The target is a DUF4890 domain-containing protein from Adhaeribacter.

Target sequence: MKNLIFTFALILALTSGSAFAQSGNLDSRVANTTREMSAQLGLNESEYIKLKALNRERFSKAAQITSMYSNDVAMREMKLNELQNSFETELRAFLNPKQLESYAAYKESNASFTAFSDEEKK

Starting nanobody, numbered sequentially along the chain: QVQLQESGGGLVQAGGSLRVSCAASGRGFIFNAMAWFRQAPGKEREFLAAMISARRTNYGDSVRGRFTISRDYAKNSVDLQLDGLRPEDTAVYYCAAKLSGPLTTDEDEYDYWGQGTQVTVSS

Computed backbone of the complex, before any changes:
């Protein structure tokens, strides 16, 4: 019993140097946003899984862009627009026209959706 | 890269109807709002209609009840059906779009514009 616990604890110690993904805030935002969008867009299970992956990538890249270009507003805006463009290109690949209409309405109701950073708190 | 292109303008008699269309070329954006404006010779550009969705539309007072806006999200396009046309409706008709944010009548809030299509209404 103690030897098994010690061995398991030793294995955990060996993995303690691993880089863990940082923000639980990111995971929480991804989950919450995807759930909200799924409800408004009427997603099936396959579409939900795709959207969740796209939202995780989008939020992660937006945080990187905001950090990398914190002192260059013009470049930050350009990179965030490119990110939004890529995200919406992926949406068009699997959403039908009615779902895309609902997505446009979702963006209006959630103005922070395309802002990514400081405006998310508004 | 993304470019709006209007079509469907032309000459029509007073009381007639016409449909103008606007399509985005290139892939990328699902515009949140699309709108129509017009500019008659010697006049300021005038807001006509804007649309996010079927339940989220706005019309200018001068055209309410005569013009009908509609969208096709798969084609990333917007149409304006012009009914009951009058000589004073003669103008260049412009398509506009914005990526995000609410409906607005303010032309300065639209970031993407087409070249315009001429509509001429004879008496």
């Amino acid at each position: 019993m103690k030897n098994l616990i010690f061995t398991f604890a030793l294995i955990l110690a060996l993995t303690s140097g691993s880089a863990f993904a940082q923000s639980g805030n990111l995971d929480s935002r991804v989950a919450n946003t995807t759930r909200e969008m799924s409800a408004q867009l009427g997603l099936n299970e396959s579409e939900y899984i795709k959207l969740k992956a796209l939202n995780r990538e989008r939020f992660s890249k937006a945080a990187q862009i905001t950090s990398m270009y914190s002192n260059d507003v013009a470049m930050r805006e350009m990179k965030l627009n490119e990110l939004q463009n890529s995200f919406e290109t992926e949406l068009r690949a699997f959403l039908n026209p009615k779902q895309l209409e609902s997505y446009a309405a979702y963006k209006e109701s959630n103005a922070s959706f395309t802002a990514f950073s400081d405006e998310e708190k508004k | 890269q993304v470019q709006l292109q209007e079509s469907g303008g032309g000459l029509v008699q007073a009381g007639g109807s016409l449909r103008v269309s606007c399509a985005a070329s290139g892939r990328g954006f699902i515009f949140n709002a699309m709108a129509w404006f017009r500019q008659a010779p010697g006049k300021e550009r005038e807001f006509l209609a804007a649309m996010i969705s079927a339940r989220r539309t706005n019309y200018g007072d001068s055209v309410r009840g005569r013009f009908t806006i509609s969208r096709d999200y798969a084609k990333n396009s917007v149409d304006l059906q012009l009914d009951g046309l009058r000589p004073e409706d003669t103008a260049v008709y412009y398509c506009a779009a914005k990526l995000s944010g609410p409906l607005t009548t303010d032309e300065d809030e639209y970031d993407y514009w087409g070249q315009g299509t001429q509509v001429t209404v004879s008496s």

All structures and effects described here come from computation, and none has been measured experimentally.

The first variant changes the binder's phenylalanine 29 to serine and arginine 56 to serine. Predicted affinity decreases sharply. In the starting design, Phe29 in CDR1 rests against target Asn85, and Arg56 in CDR2 forms a salt bridge with target Glu108. Serine offers neither the ring nor the charge, and no reliable complex emerges. Either loss could be responsible. The starting design remains the incumbent.

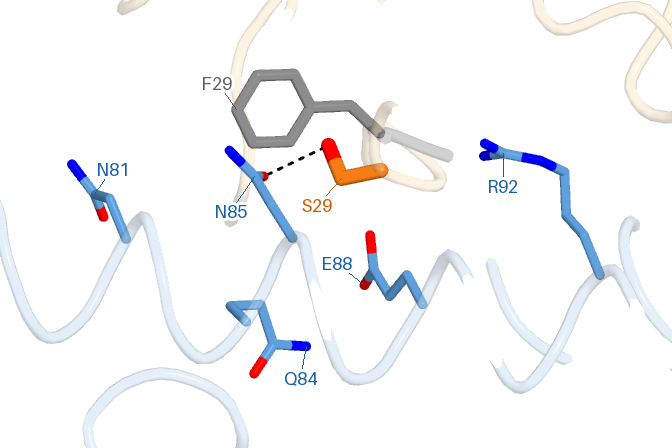
Phenylalanine 29 to serine near target Asn85, Glu88 and Arg92, with the old side chain gray, the new one orange and target residues blue. Throughout, dashed lines are the polar contacts of just the one model drawn; the discussion ignores those that don't recur across predictions.

Changing isoleucine 52 to proline and serine 53 to glycine makes the modelled interface deteriorate severely. In the incumbent, these CDR2 residues lie along a target helix, Ile52 against Ala104, Ala105 and Glu108, and Ser53 against Glu101. The variant cannot be placed with confidence. Proline restricts the backbone and glycine loosens it, so the loop may lose its shape along with its packing.

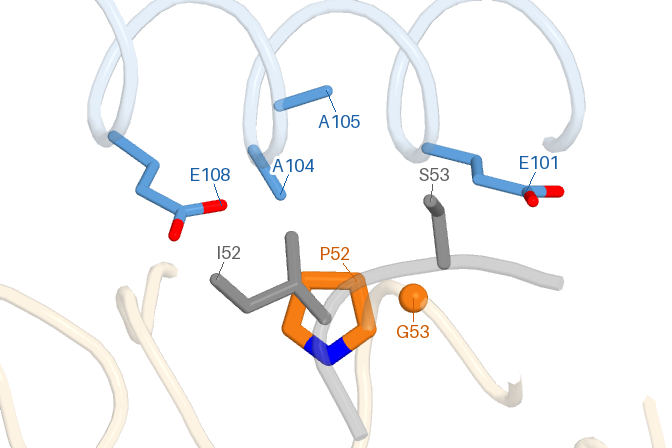
Isoleucine 52 to proline and serine 53 to glycine, overlaid on the incumbent's pose beside target Glu101, Ala104, Ala105 and Glu108.

Isoleucine 52 to lysine, on its own, is predicted to impair binding greatly. Although lysine could in principle pair with target Glu108, no dependable pose is found. The neighbouring target alanines present a small nonpolar patch, which probably suits a branched hydrocarbon better than a flexible, charged side chain.

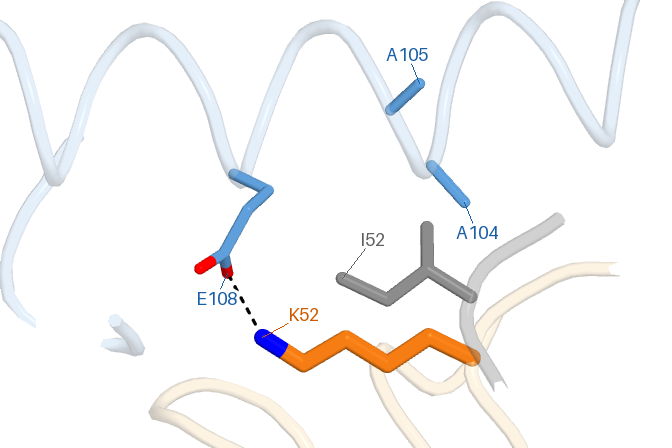
Isoleucine 52 to lysine, with target Ala104, Ala105 and Glu108.

With phenylalanine 31 changed to glutamine, the nanobody underperforms badly in silico and has no credible docking position. This CDR1 residue only grazes target Ala104 and Lys107 in the incumbent, so its contacts do not explain the loss. The ring may instead support the loop from within the binder.

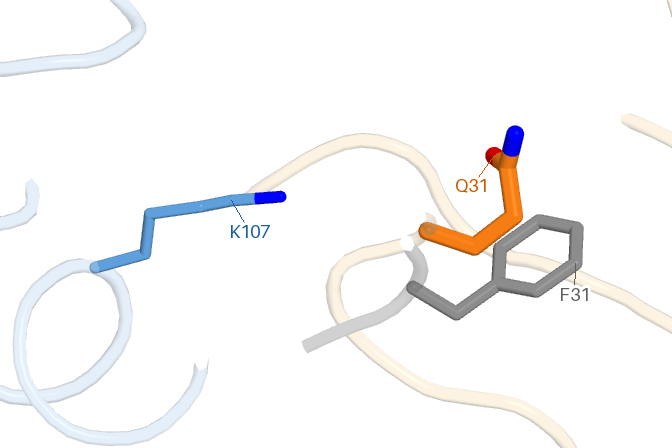
Phenylalanine 31 to glutamine, with target Lys107.

In CDR3, a variant changes leucine 99 to isoleucine and proline 102 to histidine. Its predicted affinity is lower. Ile99 keeps the backbone hydrogen bond that Leu99 makes to target Lys107, but His102 only brushes target Glu108, against which the proline sat snugly. That looser contact is a plausible cause, though the two replacements are not separated. Neither is kept.

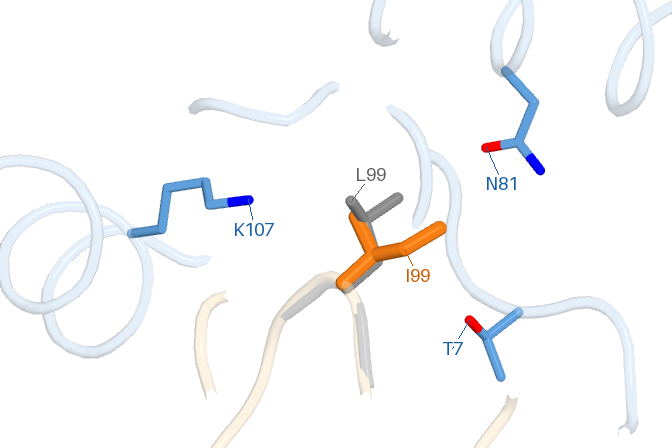
Leucine 99 to isoleucine, with the old binder overlaid on the new pose and target Thr7, Asn81 and Lys107 drawn.

Replacing arginine 56 with glutamine yields a much lower predicted affinity. Glutamine is fairly long and polar, but being neutral it cannot reproduce the salt bridge to target Glu108. The complex becomes too uncertain to describe, which suggests that this charge pair helps anchor CDR2.

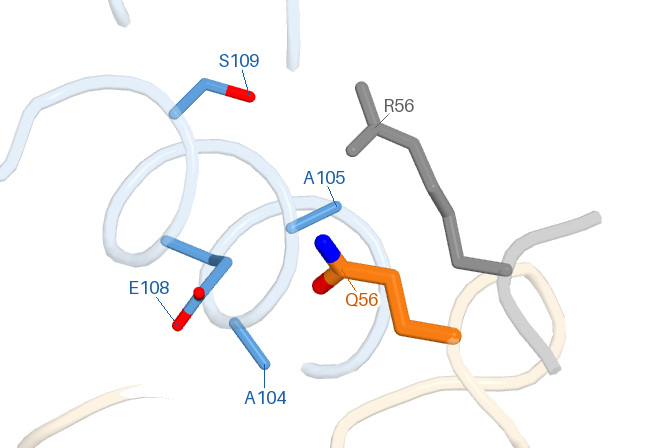
Arginine 56 to glutamine, with target Ala104, Ala105, Glu108 and Ser109.

Leucine 99 to phenylalanine is predicted to improve binding. The backbone hydrogen bond to target Lys107 persists, and the larger ring now leans on Gln84, Glu88 and Lys107. The pose also shifts, bringing new CDR1 contacts: binder Arg27 meets target Asn85, the Gly28 backbone hydrogen-bonds to that same residue, and Ile30 reaches target Leu91. The gain may come from the ring, the repositioning or both. This variant becomes the incumbent.

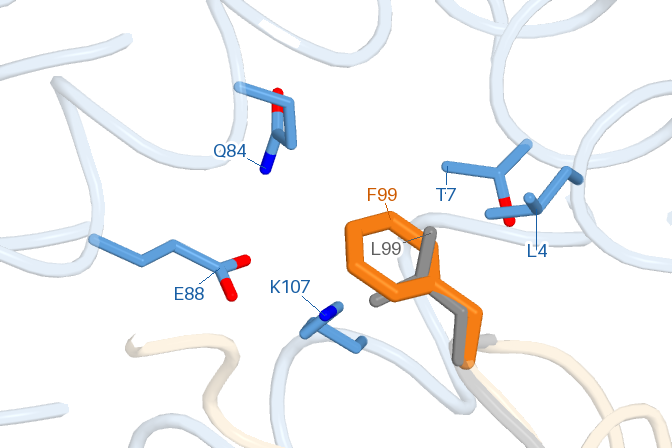
Leucine 99 to phenylalanine, with the old binder overlaid on the new pose and target Gln84, Glu88 and Lys107 among the residues drawn.

On this background, serine 53 to glycine is combined with arginine 56 to proline. The modelled interface deteriorates drastically, leaving no trustworthy pose. Ser53 had touched target Glu101, and Arg56 had paired with Glu108. Losing the arginine could be enough, given the glutamine result, although both replacements may also disturb the CDR2 backbone.

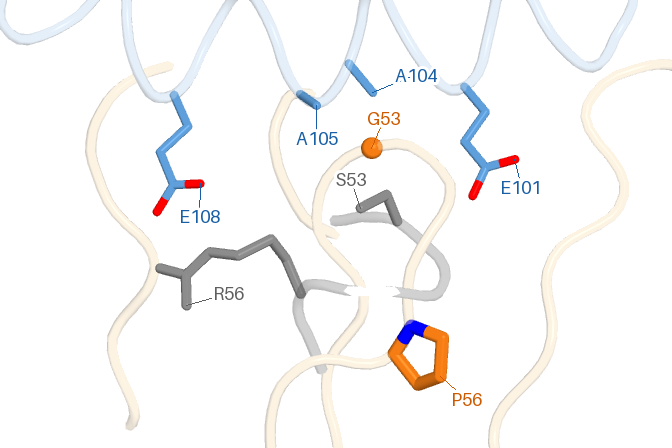
Serine 53 to glycine and arginine 56 to proline, overlaid on the incumbent's pose near target Glu101, Ala104, Ala105 and Glu108.

When glycine 101 is changed to aspartate, predicted affinity falls steeply. In the incumbent, this CDR3 glycine shares a hydrogen bond with target Lys107, main chain to main chain, whereas the variant has no well-defined placement. So close an approach may leave little room for a side chain, and target Glu108 could also repel the added negative charge.

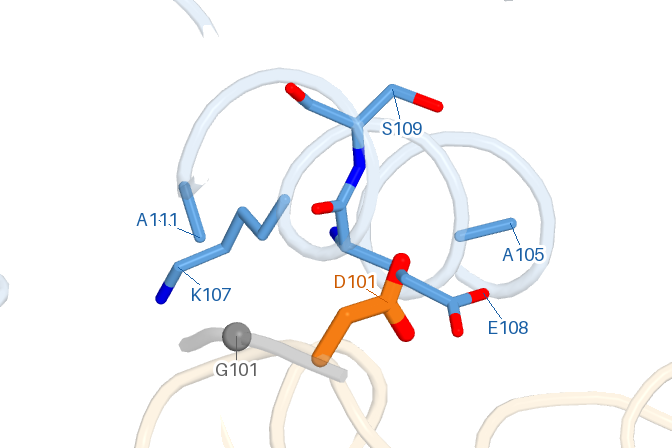
Glycine 101 to aspartate, overlaid on the incumbent's pose near target Lys107, Glu108 and Ser109.

A variant carrying isoleucine 30 to asparagine and leucine 103 to isoleucine strongly underperforms in silico, with no convincing complex. In the incumbent, Ile30 in CDR1 nestles among target Glu88, Leu91, Arg92, Leu100 and Tyr103, while its backbone hydrogen-bonds to Glu88 and Lys107. Binder Leu103 in CDR3 makes a backbone hydrogen bond to target Glu108. A polar amide in the largely hydrophobic site around Ile30 is the likelier culprit, but the CDR3 replacement may contribute.

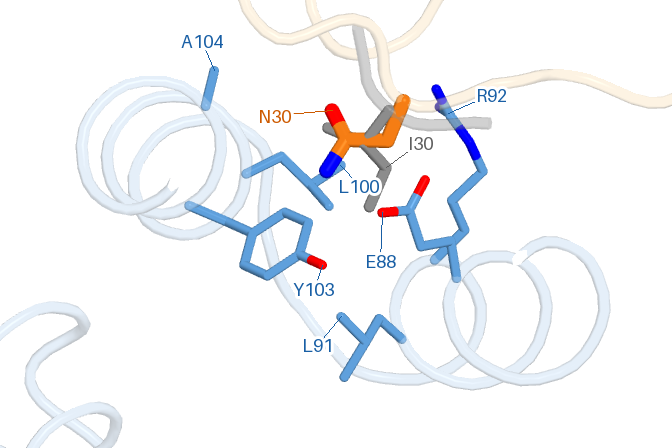
Isoleucine 30 to asparagine, overlaid on the incumbent's pose among target Glu88, Leu91, Arg92, Leu100 and Tyr103.

Arginine 56 to histidine is predicted to impair binding severely, and the nanobody's position becomes uncertain. Histidine is shorter than arginine and mostly uncharged at neutral pH, making it a poor salt-bridge partner for target Glu108. As with glutamine, polarity alone appears insufficient.

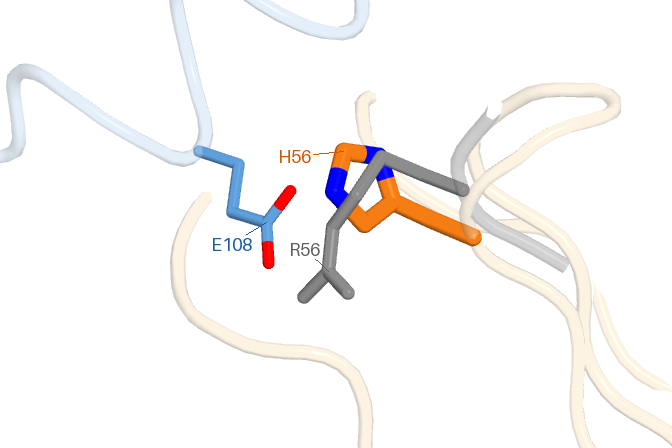
Arginine 56 to histidine, with target Glu108.

Asparagine 32 to serine is paired with phenylalanine 99 to valine, and predicted affinity increases. In CDR1, Asn32 had hydrogen-bonded to the backbone of target Ala104, whereas Ser32 rests against Lys107. Val99 gives up the ring's packing but keeps the backbone hydrogen bond to Lys107. Elsewhere, binder Gly28 loses its bond to target Asn85, and binder Ser100 its contact with Lys107.

These mostly lost contacts do not account for the gain. Smaller side chains may let the loops settle more comfortably, but neither replacement can be credited alone. Both are carried forward in the new incumbent.

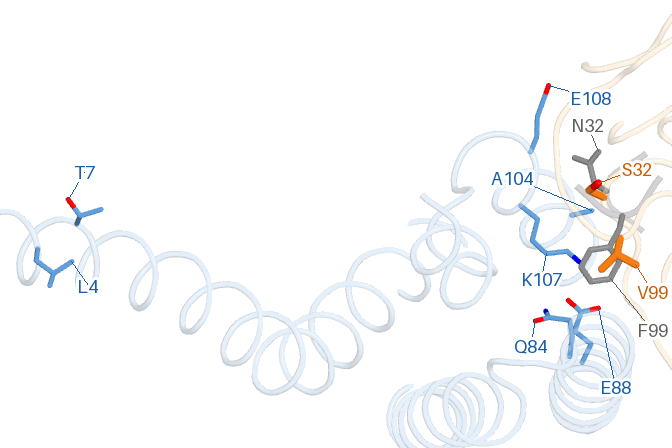
Phenylalanine 99 to valine and asparagine 32 to serine, with target Gln84, Glu88, Ala104 and Lys107 among the residues drawn.

Changing phenylalanine 29 to tyrosine together with isoleucine 52 to asparagine leaves predicted affinity far lower, and no pose is well supported. The incumbent's Phe29 lies across target Asn81, Gln84 and Asn85, with a backbone hydrogen bond to Arg92. Tyrosine adds only a hydroxyl, while asparagine brings a polar group to the alanine patch that Ile52 covers. The latter fits the lysine result, though the tyrosine may share the blame.

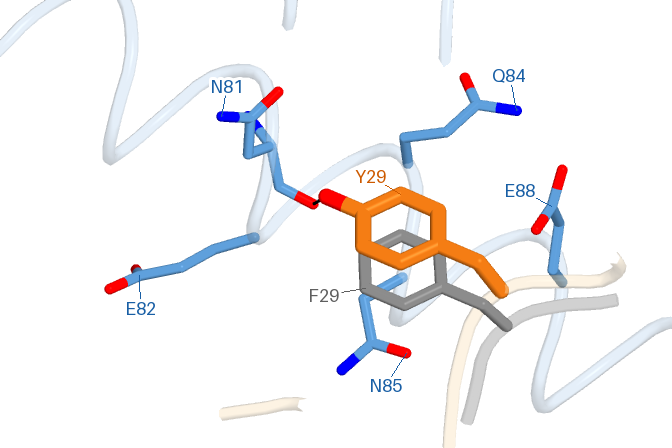
Phenylalanine 29 to tyrosine, near target Asn81, Gln84, Asn85 and Glu88.

With isoleucine 30 to alanine as the sole replacement, the modelled interface deteriorates greatly and loses its defined pose. Alanine could still make the backbone hydrogen bonds, but its methyl group is too short to fill the space among target Leu91, Leu100 and Tyr103. This position appears to need bulk as well as nonpolar character.

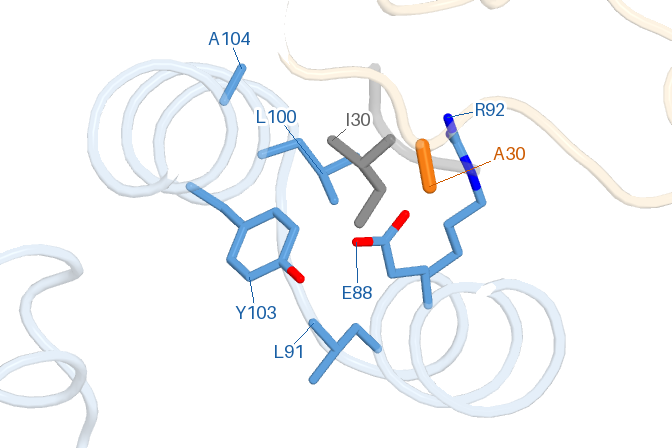
Isoleucine 30 to alanine, overlaid on the incumbent's pose among target Glu88, Leu91, Arg92, Leu100 and Tyr103.

Glycine 101 to tyrosine underperforms the incumbent in silico by a wide margin. No reliable complex forms to preserve the glycine's main-chain bond with target Lys107. Since acidic and aromatic replacements both fare poorly, limited space or a need for glycine's backbone flexibility is a better common explanation than charge.

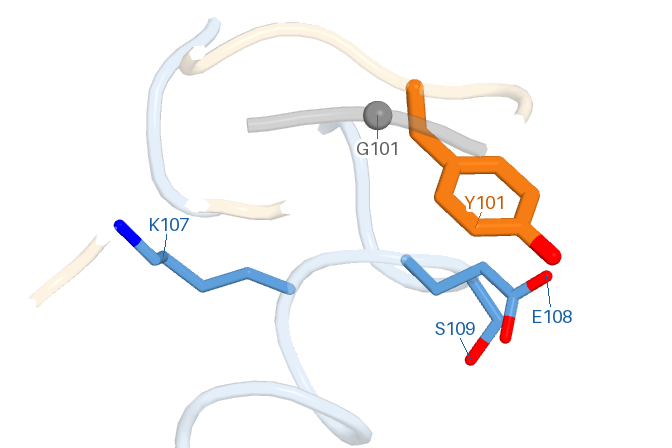
Glycine 101 to tyrosine, overlaid on the incumbent's pose near target Lys107, Glu108 and Ser109.

The best design overall differs from the start by asparagine 32 to serine and leucine 99 to valine, the latter reached by way of phenylalanine. Its predicted affinity is far higher than the starting design's, although the modelled interface is only moderately certain.

Final sequence: QVQLQESGGGLVQAGGSLRVSCAASGRGFIFSAMAWFRQAPGKEREFLAAMISARRTNYGDSVRGRFTISRDYAKNSVDLQLDGLRPEDTAVYYCAAKVSGPLTTDEDEYDYWGQGTQVTVSS

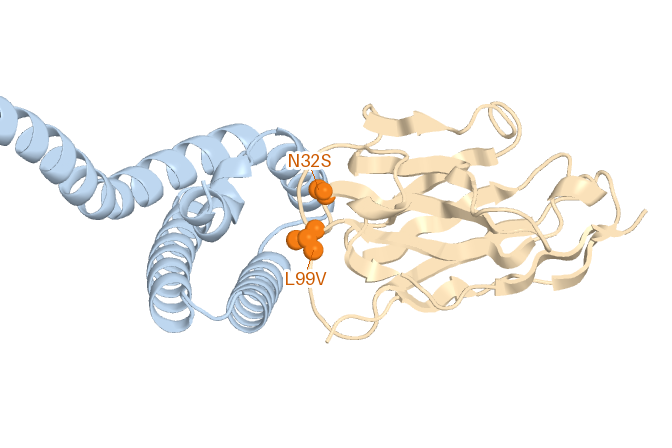
The whole final complex, with the target pale blue, the binder pale orange and side chains that differ from the start as orange spheres.

The predictions favor a binder that covers the target's helical surface from Asn81 to Glu108 with hydrophobic anchors and backbone hydrogen bonds. They favor a sizeable nonpolar residue at binder position 30 against target Leu91, Leu100 and Tyr103, another at 52 over Ala104 and Ala105, and arginine at 56 opposite Glu108. Glycine is preferred at 101, beside the target's Lys107 backbone, and phenylalanine at 31. Phe29 lies against target Asn81, Gln84 and Asn85, though it was never replaced alone. Framework residues Tyr73 and Asn76, left untested, hydrogen-bond to target Arg92.

Position 99 is more accommodating, since its backbone bond to target Lys107 survives with every hydrophobic side chain tried, and the preferred combination is valine there with serine at 32. The predictions argue against shrinking Ile30, making positions 30 or 52 polar, removing the charge or ring at 56 and 31 respectively, and adding a side chain at 101.